User: The target is a HEAT repeat domain-containing protein from Nostocales: MLQLAPTDSVAIVASFLFDPKEQICELAALTLGESRLEEAFDLLRNCWQQTRNVELRGTLLLAIGMLRQDKAIDYLISIVAQGKDIDAKDAIAALAIYREDRELWQRVDQASKQRANQ

The starting antibody Fv is: VH: QVQLQQSGPGLVKPSQTLSLTCGISGDSISELFNAWNWLRQSPSRGLEWLGRTLYKRGWKNDYAVSMKSRITINPDTSRNQFSLQLNSVTPEDTAVYYCAREAPEFILGALVFSIVWGRGTLVTVSS VL: QSVLTQPPSASGTPGQRVTISCSGSSSNIGWGIDNWYQQVPGKPPKLLIYYKNLRSSGVSDRFSGSKSGTSASLAISGLQSEDEADYYCEAEDMNDKTNVFGGGTKLTVL

Computed backbone of the complex, before any changes:
């Protein structure tokens, strides 16, 4: 767990997003997500945009959802609406922690319906 | 402090199913990325990893290639424990069986691994 | 037959440096993370080194890990009588995501 994230601790953990071992990449992603640090969103999003590893992409979206930041939620909802099928499925799963938030979940439902009309 | 309590029979007849349970105190089996392993050790075969279960985006199980056809590892979230079932045992399956918790994390940017082992259970496969 | 190859024994005298080797392949040691364990008779293994060269909590800096190509090494400097134990290397295989162990090395302190 990333507990008190000085800037250099965040950068060090983020460098493991590109480790050759998938398990280590995923640990780094979830550590950044649990930190809820403002700078973690860009780090996670940039990694998600670069990697082709299907499992890591799903874990990165989960980590983005764990940030509990408006920009992270907006990003995930845009993936639900306009992303590839597998990414939209993973984004919905990442948003599941917000299922009790009726207003947010209405946005997720609307994005899902928008996707179906394409 | 995390502790693992192993239970199960010490004697199993050939062709039967070996069944062991590992109870967990001080941690949740559903904690993200904690891996819950079964291993065994015998004089002839040394230390062998059998498999693991962990929760990340759902439950994931990995089994040693040599064991895939005979092994099942099941988490039990309601009892906070996990089990090993090894089918069709032979005397070559006689060993000390261990459960183990692997808990990787980043602390202040450093990668830290901790491993907690059960005490081991000698299982003898004999008529 | 263990997937990773270790010498079956090693020895040294107090104060010396001893190195234990572990040979694997590009799909395990050559790929990534290598752990080292110490096992005293009657006890479960104890993690010494993880992620190729990081020491576990409470492990003396006399223990160090390294790797080159498809081989990993555990070095023990300032050898002491309590270092007499079995030592195992471990790696994850990238192809099937399973863990593999070496056959173990019995270290004797003369």
């Amino acid at each position: 767990m990333l507990q008190l994230a000085p800037t250099d601790s965040v950068a060090i953990v983020a460098s493991f997003l590109f480790d050759p071992k998938e398990q280590i990449c995923e640990l780094a992603a979830l550590t950044l997500g649990e930190s809820r640090l403002e700078e973690a969103f860009d780090l996670l999003r940039n990694c998600w945009q670069q990697t082709r590893n299907v499992e890591l992409r799903g874990t990165l979206l989960l980590a983005i959802g764990m940030l509990r930041q408006d920009k992270a939620i907006d990003y995930l909802i845009s993936i639900v609406a306009q992303g590839k099928d597998i990414d939209a499925k993973d984004a919905i799963a990442a948003l599941a922690i917000y299922r009790e938030d009726r207003e947010l979940w209405q946005r997720v439902d609307q994005a899902s319906k928008q996707r179906a009309n394409q | 402090q995390v502790q693992l309590q192993q239970s199960g029979p010490g004697l199993v007849k050939p062709s039967q199913t070996l069944s062991l349970t590992c109870g967990i105190s001080g941690d949740s089996i559903s904690e993200l990325f904690n891996a819950w392993n079964w291993l065994r050790q015998s004089p002839s075969r040394g230390l062998e990893w059998l498999g693991r279960t962990l929760y990340k985006r759902g439950w994931k199980n990995d089994y040693a290639v040599s064991m895939k056809s005979r092994i099942t590892i099941n988490p039990d979230t309601s009892r906070n424990q996990f089990s090993l079932q090894l089918n069709s045992v032979t005397p070559e399956d006689t060993a000390v069986y261990y459960c183990a918790r692997e808990a990787p994390e980043f602390i202040l940017g450093a990668l830290v691994f901790s491993i907690v082992w059960g005490r081991g259970t000698l299982v003898t496969v004999s008529s | 037959q263990s997937v990773l190859t270790q010498p079956p024994s090693a020895s040294g005298t107090p104060g010396q440096r001893v190195t234990i080797s572990c040979s694997g392949s590009s799909s395990n040691i050559g790929w990534g993370i290598d752990n080292w364990y110490q096992q005293v008779p009657g006890k479960p293994p104890k993690l010494l080194i993880y992620y190729k060269n990081l020491r576990s909590s409470g492990v003396s800096d006399r223990f160090s890990g390294s790797k080159s190509g498809t081989s990993a090494s555990l070095a023990i400097s300032g050898l002491q009588s309590e270092d007499e134990a079995d030592y195992y290397c471990e790696a994850e295989d990238m192809n099937d995501k399973t863990n593999v162990f070496g056959g173990g090395t019995k270290l004797t302190v003369l």

What is the site like?

Reply: It is mostly helical, with hydrophobic target residues such as V13, F16, L27 and L30 alongside charged D19, K21, E22, E26 and E55. Numbering runs sequentially along each chain. All structures and binding effects here are computational predictions, not measurements.

User: The first round is heavy-chain F106Q. This CDR-H3 phenylalanine rests against target V13, F16, L27, A28 and T31. Would the variant be expected to bind less well than the starting design, our baseline?

Reply: Yes, it is predicted to bind far less well. The variant cannot be placed reliably on the target, so its contacts are unknown. Polar glutamine is probably a poor substitute for a ring filling a hydrophobic patch. F106 stays.

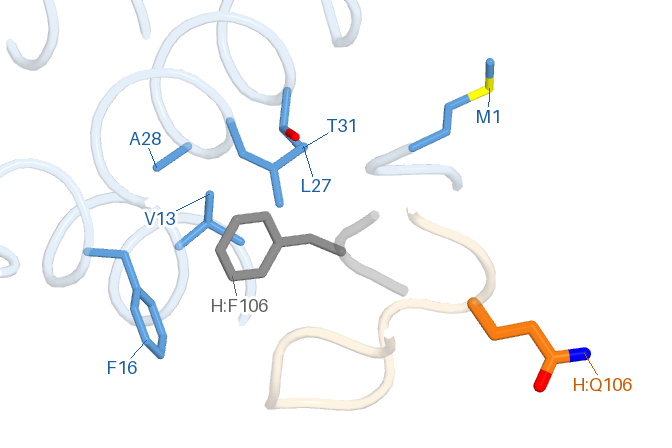
Heavy-chain F106Q laid onto the earlier pose, with the old side chain gray, the new one orange, and target residues including F16 and L27 blue. In every panel, a dashed line is a polar contact in that particular model; the text counts only contacts that most of the models share.

User: Light-chain Y51 in CDR-L2 lies against target F16 and hydrogen-bonds to D19. Would Y51R be a step backward?

Reply: No, the prediction is more like standing still, so the baseline holds. Arginine forms a salt bridge with target D19 but gives up F16, and the two effects may cancel.

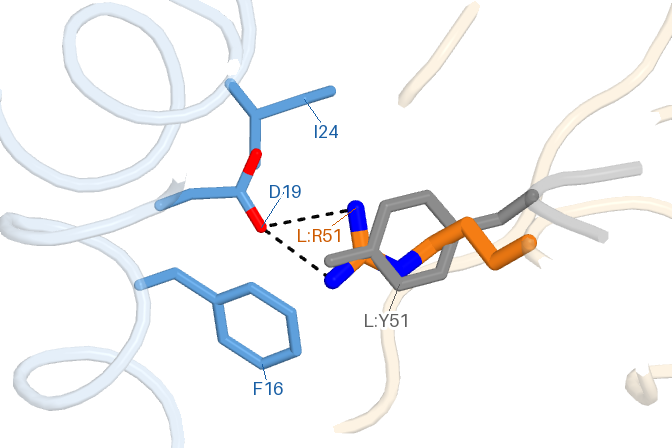
Light-chain Y51R beside target F16, D19 and I24.

User: Heavy-chain R57 in CDR-H2 forms salt bridges with target E55 and D90 and touches G58 and L62. Heavy-chain L108 makes a backbone hydrogen bond to target S9. True or false: R57K with L108I would favor binding.

Reply: False; the pair is predicted to disfavor binding and is dropped. Lysine only grazes target E55 and G58, while isoleucine meets A5 instead of S9. Losing arginine's salt bridges is a plausible cause, though neither replacement is isolated.

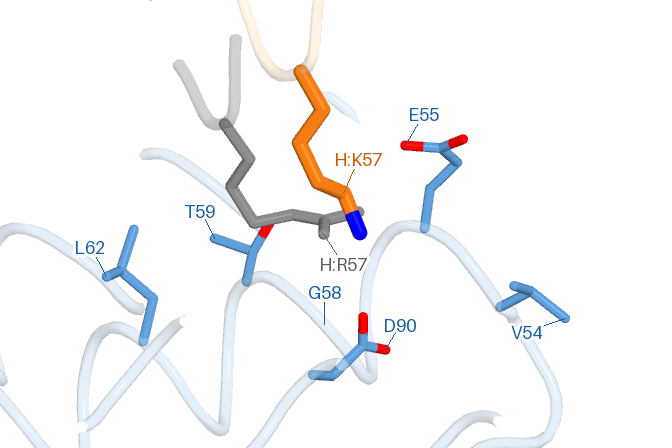
Heavy-chain R57K near target E55, G58, L62 and D90.

User: Heavy-chain G109 in CDR-H3 brushes target L2, S9, I12 and V13. Would G109V be expected to bind less well than the baseline?

Reply: No, comparable binding is predicted, and glycine stays. Valine settles against target S9 and I12, but the bond from heavy-chain L108 to S9 disappears, perhaps offsetting the gain.

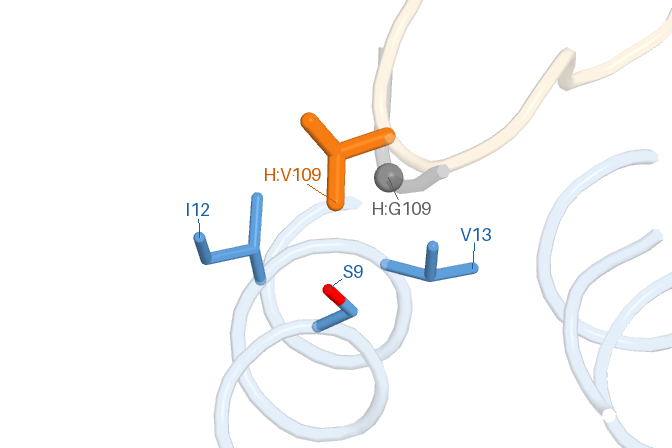
Heavy-chain G109V beside target S9, I12 and V13.

User: Would heavy-chain K56Y with G109T be a step backward? K56 in CDR-H2 forms a salt bridge with target E26, and G109 has those same faint contacts.

Reply: Yes, predicted binding worsens, so neither is kept. Tyrosine touches target E26 without pairing charges, and threonine meets S9, I12 and V13. Contacts with target Q23 and K21 appear elsewhere, but heavy-chain R57 loses E55, G58 and L62. Poorer charge pairing with the acidic patch may be responsible.

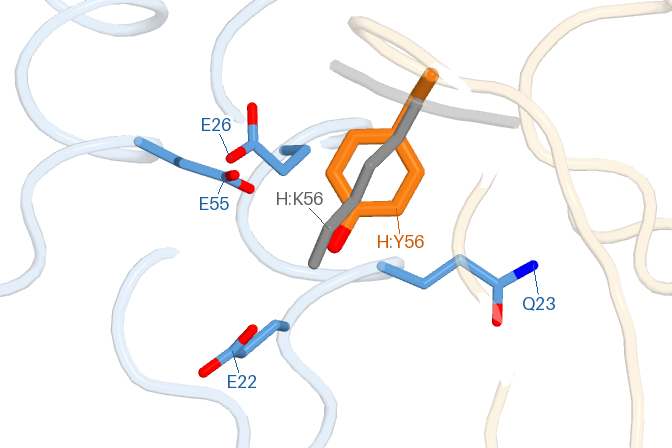
Heavy-chain K56Y near target E22, E26 and E55, with the old binder laid onto the new pose.

User: In CDR-H3, heavy-chain P104 rests on target L27, which heavy-chain E105 only skims. True or false: P104T with E105D would favor binding.

Reply: False; predicted binding is essentially unaffected, and the baseline stands. Threonine and aspartate reproduce those contacts, which may explain the tie, although heavy-chain L108 loses its bond to target S9.

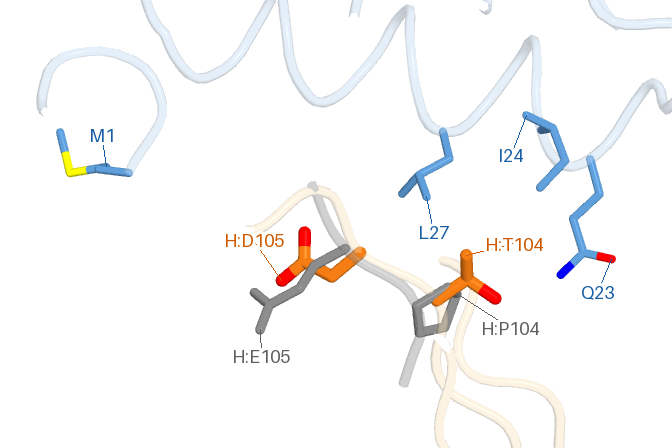
Heavy-chain P104T and E105D near target Q23, I24 and L27.

User: Heavy-chain E31 in CDR-H1 and G58 in CDR-H2 have no lasting target contacts. Would E31K with G58Y be expected to bind less well?

Reply: No, it is predicted to bind better, and this becomes the baseline. Tyrosine lies against target E55 and hydrogen-bonds to it, while heavy-chain F33 loses target L27. Lysine finds no steady partner, though its charge may suit this acidic target. Either replacement could contribute.

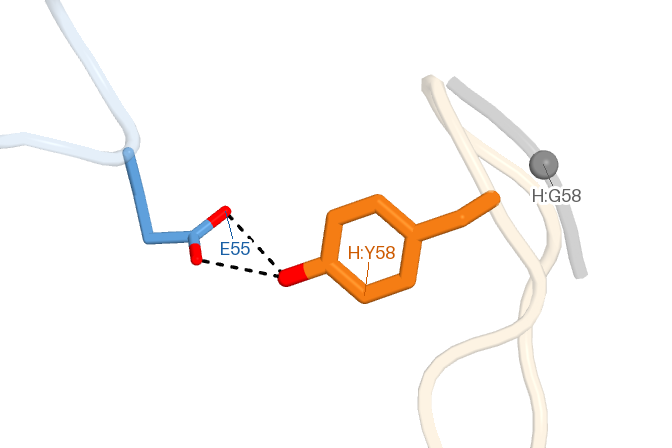
Heavy-chain G58Y beside target E55.

User: Heavy-chain F33 in CDR-H1 now touches target E26 and L30, and heavy-chain P104 touches L27. Would F33Y with P104D be a step backward?

Reply: Yes, modelled binding worsens, and both are dropped. Tyrosine meets target L27 and L30 and hydrogen-bonds to E34, but aspartate scarcely reaches Q23 and L27. Light-chain Y51 also loses target F16 and D19. A charge beside hydrophobic L27 may be costly, though the tyrosine could share the blame.

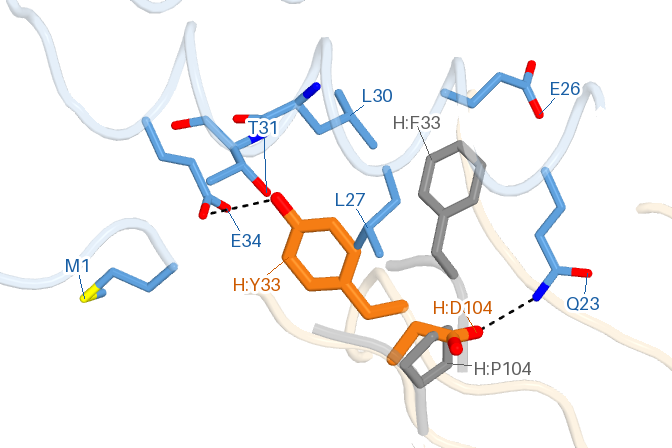
Heavy-chain F33Y and P104D near target Q23, L27, L30 and E34.

User: This round combines heavy-chain R57Y, Y58F and I107V with light-chain Y51Q. R57 pairs with target E55 and D90, Y58 bonds to E55, I107 skims M1 and Q3, and Y51 contacts F16 and D19. True or false: the combination would favor binding.

Reply: False; it is predicted to disfavor binding greatly and is discarded. Heavy-chain Y57 touches target L30 and L62, while heavy-chain F58 and V107 have no stable partners. Light-chain Q51 keeps only the hydrogen bond to target D19. Removing the polar links to E55 and D90 probably hurts, but the individual costs cannot be separated.

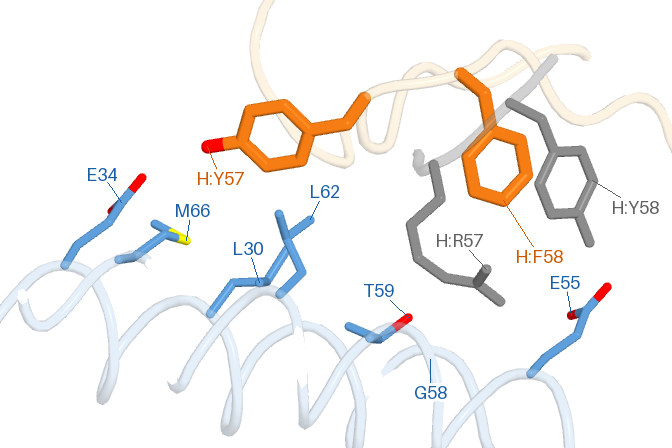
Heavy-chain R57Y and Y58F near target L30, E55 and L62.

User: Heavy-chain G109 lightly touches target Q3, S9, I12 and V13. Would G109E be expected to bind less well than the baseline?

Reply: No, comparable binding is predicted, so the baseline holds. Glutamate hydrogen-bonds to target S9 and leans on I12. The cost of drawing its charge out of water may cancel that benefit.

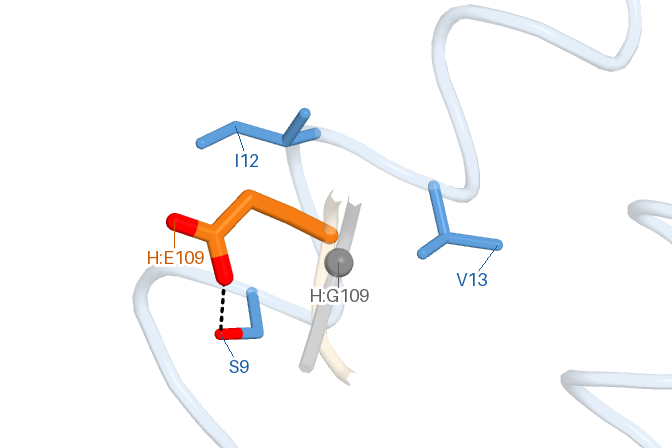
Heavy-chain G109E beside target S9, I12 and V13.

User: Light-chain K97 in CDR-L3 forms a salt bridge with target E22. Would K97L be a step backward?

Reply: Yes, computed binding worsens, and lysine stays. Leucine makes no lasting contact. Light-chain W31 picks up target K21, but that apparently does not repay the lost charge pair.

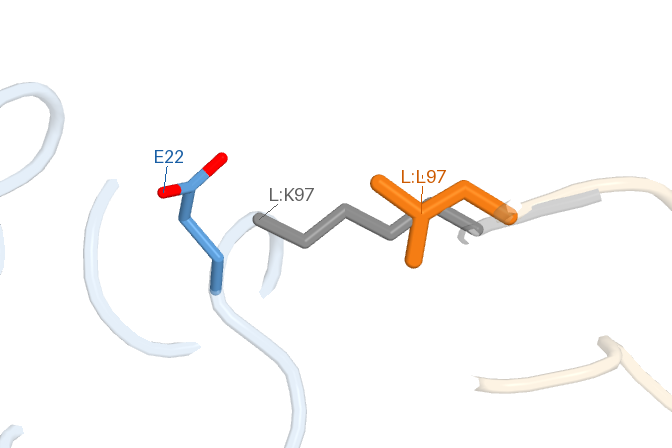
Light-chain K97L beside target E22.

User: Light-chain W31 in CDR-L1 sits against target P20. True or false: W31F would favor binding.

Reply: False; binding is expected to stay about level, and tryptophan remains. Phenylalanine also covers P20, suggesting that the smaller ring suffices.

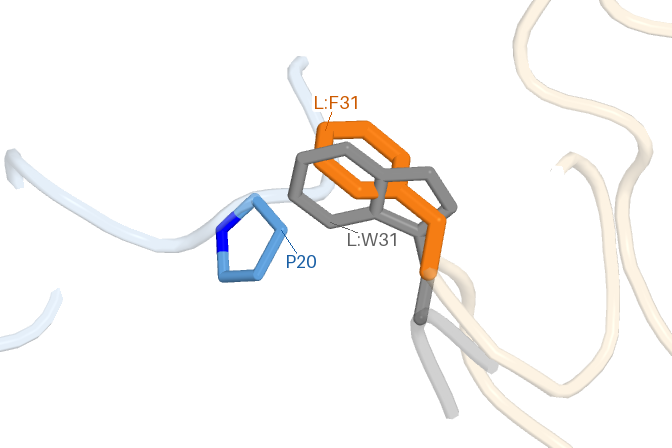
Light-chain W31F beside target P20.

User: Heavy-chain L32 in CDR-H1 contacts target L30. Would L32R be expected to bind less well?

Reply: No, it is predicted to bind better, and L32R joins the baseline. Arginine also lies against L30, so the contacts do not explain the gain. Longer-range attraction to the acidic surface is one possibility.

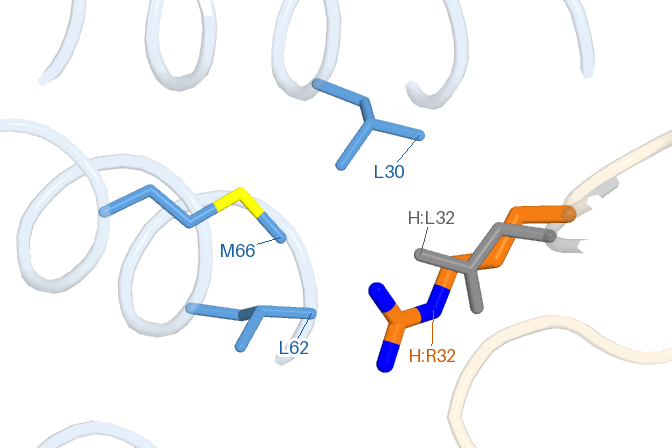
Heavy-chain L32R near target L30, L62 and M66.

User: Heavy-chain L108 in CDR-H3 has its backbone hydrogen bond to target S9. Would L108Q be a step backward?

Reply: No, it is predicted to stand still, and leucine stays. Glutamine keeps the bond, and a contact made through the backbone plausibly tolerates this side-chain change.

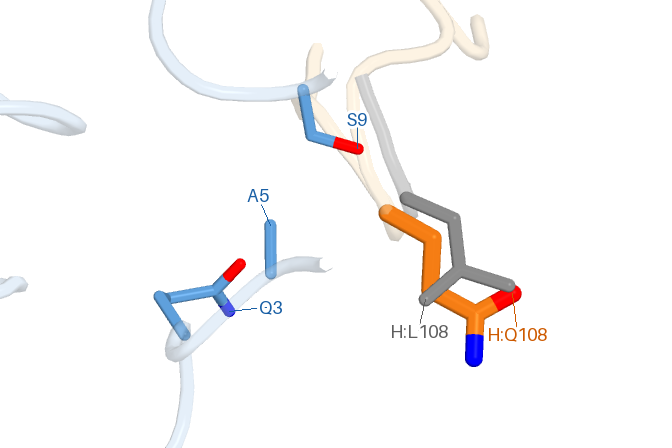
Heavy-chain L108Q near target Q3, A5 and S9.

User: Light-chain I33 in CDR-L1 rests against target K21. True or false: I33K would favor binding.

Reply: False; modelled binding hardly changes, so isoleucine remains. The new lysine only grazes K21, suggesting that the original contact contributes little.

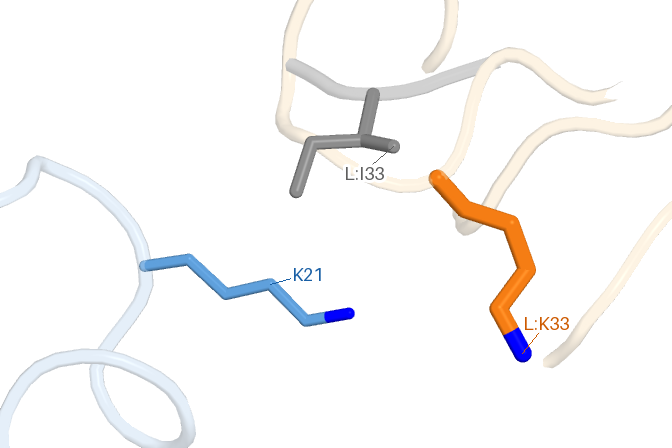
Light-chain I33K beside target K21, with the old binder laid onto the new pose.

User: Take heavy-chain A35D, P104Y and E105S with light-chain T98A. P104 rests on target L27 and E105 skims it, while A35 in CDR-H1 and T98 in CDR-L3 have no steady contacts. Would this variant be expected to bind less well?

Reply: No, it is predicted to bind better, and all four replacements enter the baseline. Heavy-chain D35 hydrogen-bonds to target Q23, and Y104 lies against K21 and I24. Heavy-chain S105 still only skims L27, and light-chain A98 has no partner.

Elsewhere in the heavy chain, R32 gains a salt bridge to target E26 and a hydrogen bond to T59, and F33 gains Q23. R57 loses its salt bridge to target E55 and its contacts with G58 and T59. The new contacts may outweigh these losses, but no single replacement can be credited.

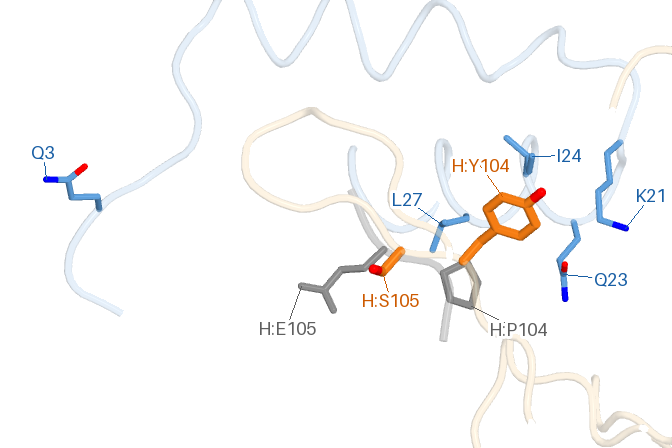
Heavy-chain P104Y and E105S near target K21, Q23, I24 and L27.

User: Which design is best overall?

Reply: This last baseline, which has a confidently modelled interface and is predicted to bind far better than the start. It carries heavy-chain E31K, L32R, A35D, G58Y, P104Y and E105S, plus light-chain T98A.

Its sequence is: VH: QVQLQQSGPGLVKPSQTLSLTCGISGDSISKRFNDWNWLRQSPSRGLEWLGRTLYKRYWKNDYAVSMKSRITINPDTSRNQFSLQLNSVTPEDTAVYYCAREAYSFILGALVFSIVWGRGTLVTVSS VL: QSVLTQPPSASGTPGQRVTISCSGSSSNIGWGIDNWYQQVPGKPPKLLIYYKNLRSSGVSDRFSGSKSGTSASLAISGLQSEDEADYYCEAEDMNDKANVFGGGTKLTVL

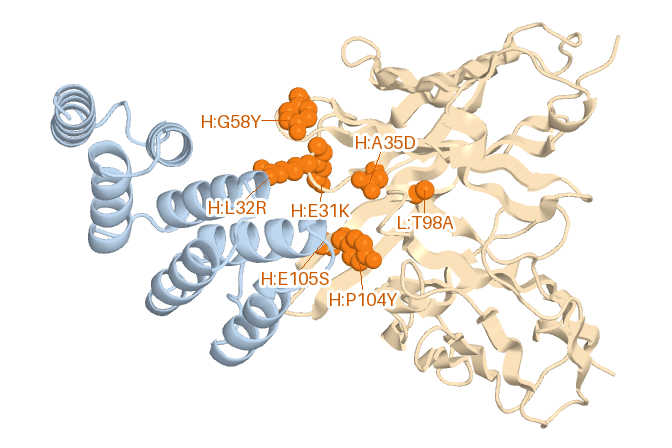
The final complex, with the target pale blue, the binder pale orange, and side chains that differ from the start as orange spheres.

User: What does this target want from a binder?

Reply: The predictions favor an aromatic anchor, heavy-chain F106, on the patch formed by target V13, F16, L27, A28 and T31. Around it, heavy-chain F33 covers target L27 and L30, and heavy-chain Y104 covers K21 and I24. Light-chain Y51 engages target F16 and D19, though arginine does about as well there.

They also favor positive charges and hydrogen-bond donors facing target E22, E26 and E55, supplied by heavy-chain R32, K56 and Y58. Only L32R shows a predicted gain on its own. Acidic side chains fit where they have partners: heavy-chain D35 with target Q23, and light-chain E92 with target K21.

The predictions argue against glutamine at heavy-chain 106 and leucine at light-chain 97. Less certainly, since these come in combinations, they argue against replacing heavy-chain K56 or R57, or putting aspartate at heavy-chain 104. Heavy-chain R57 and light-chain K97 are retained, though neither is among the final design's main contacts. The single replacements tried at heavy-chain 108 and 109 and light-chain 31 and 33 make little predicted difference, even when they add contacts.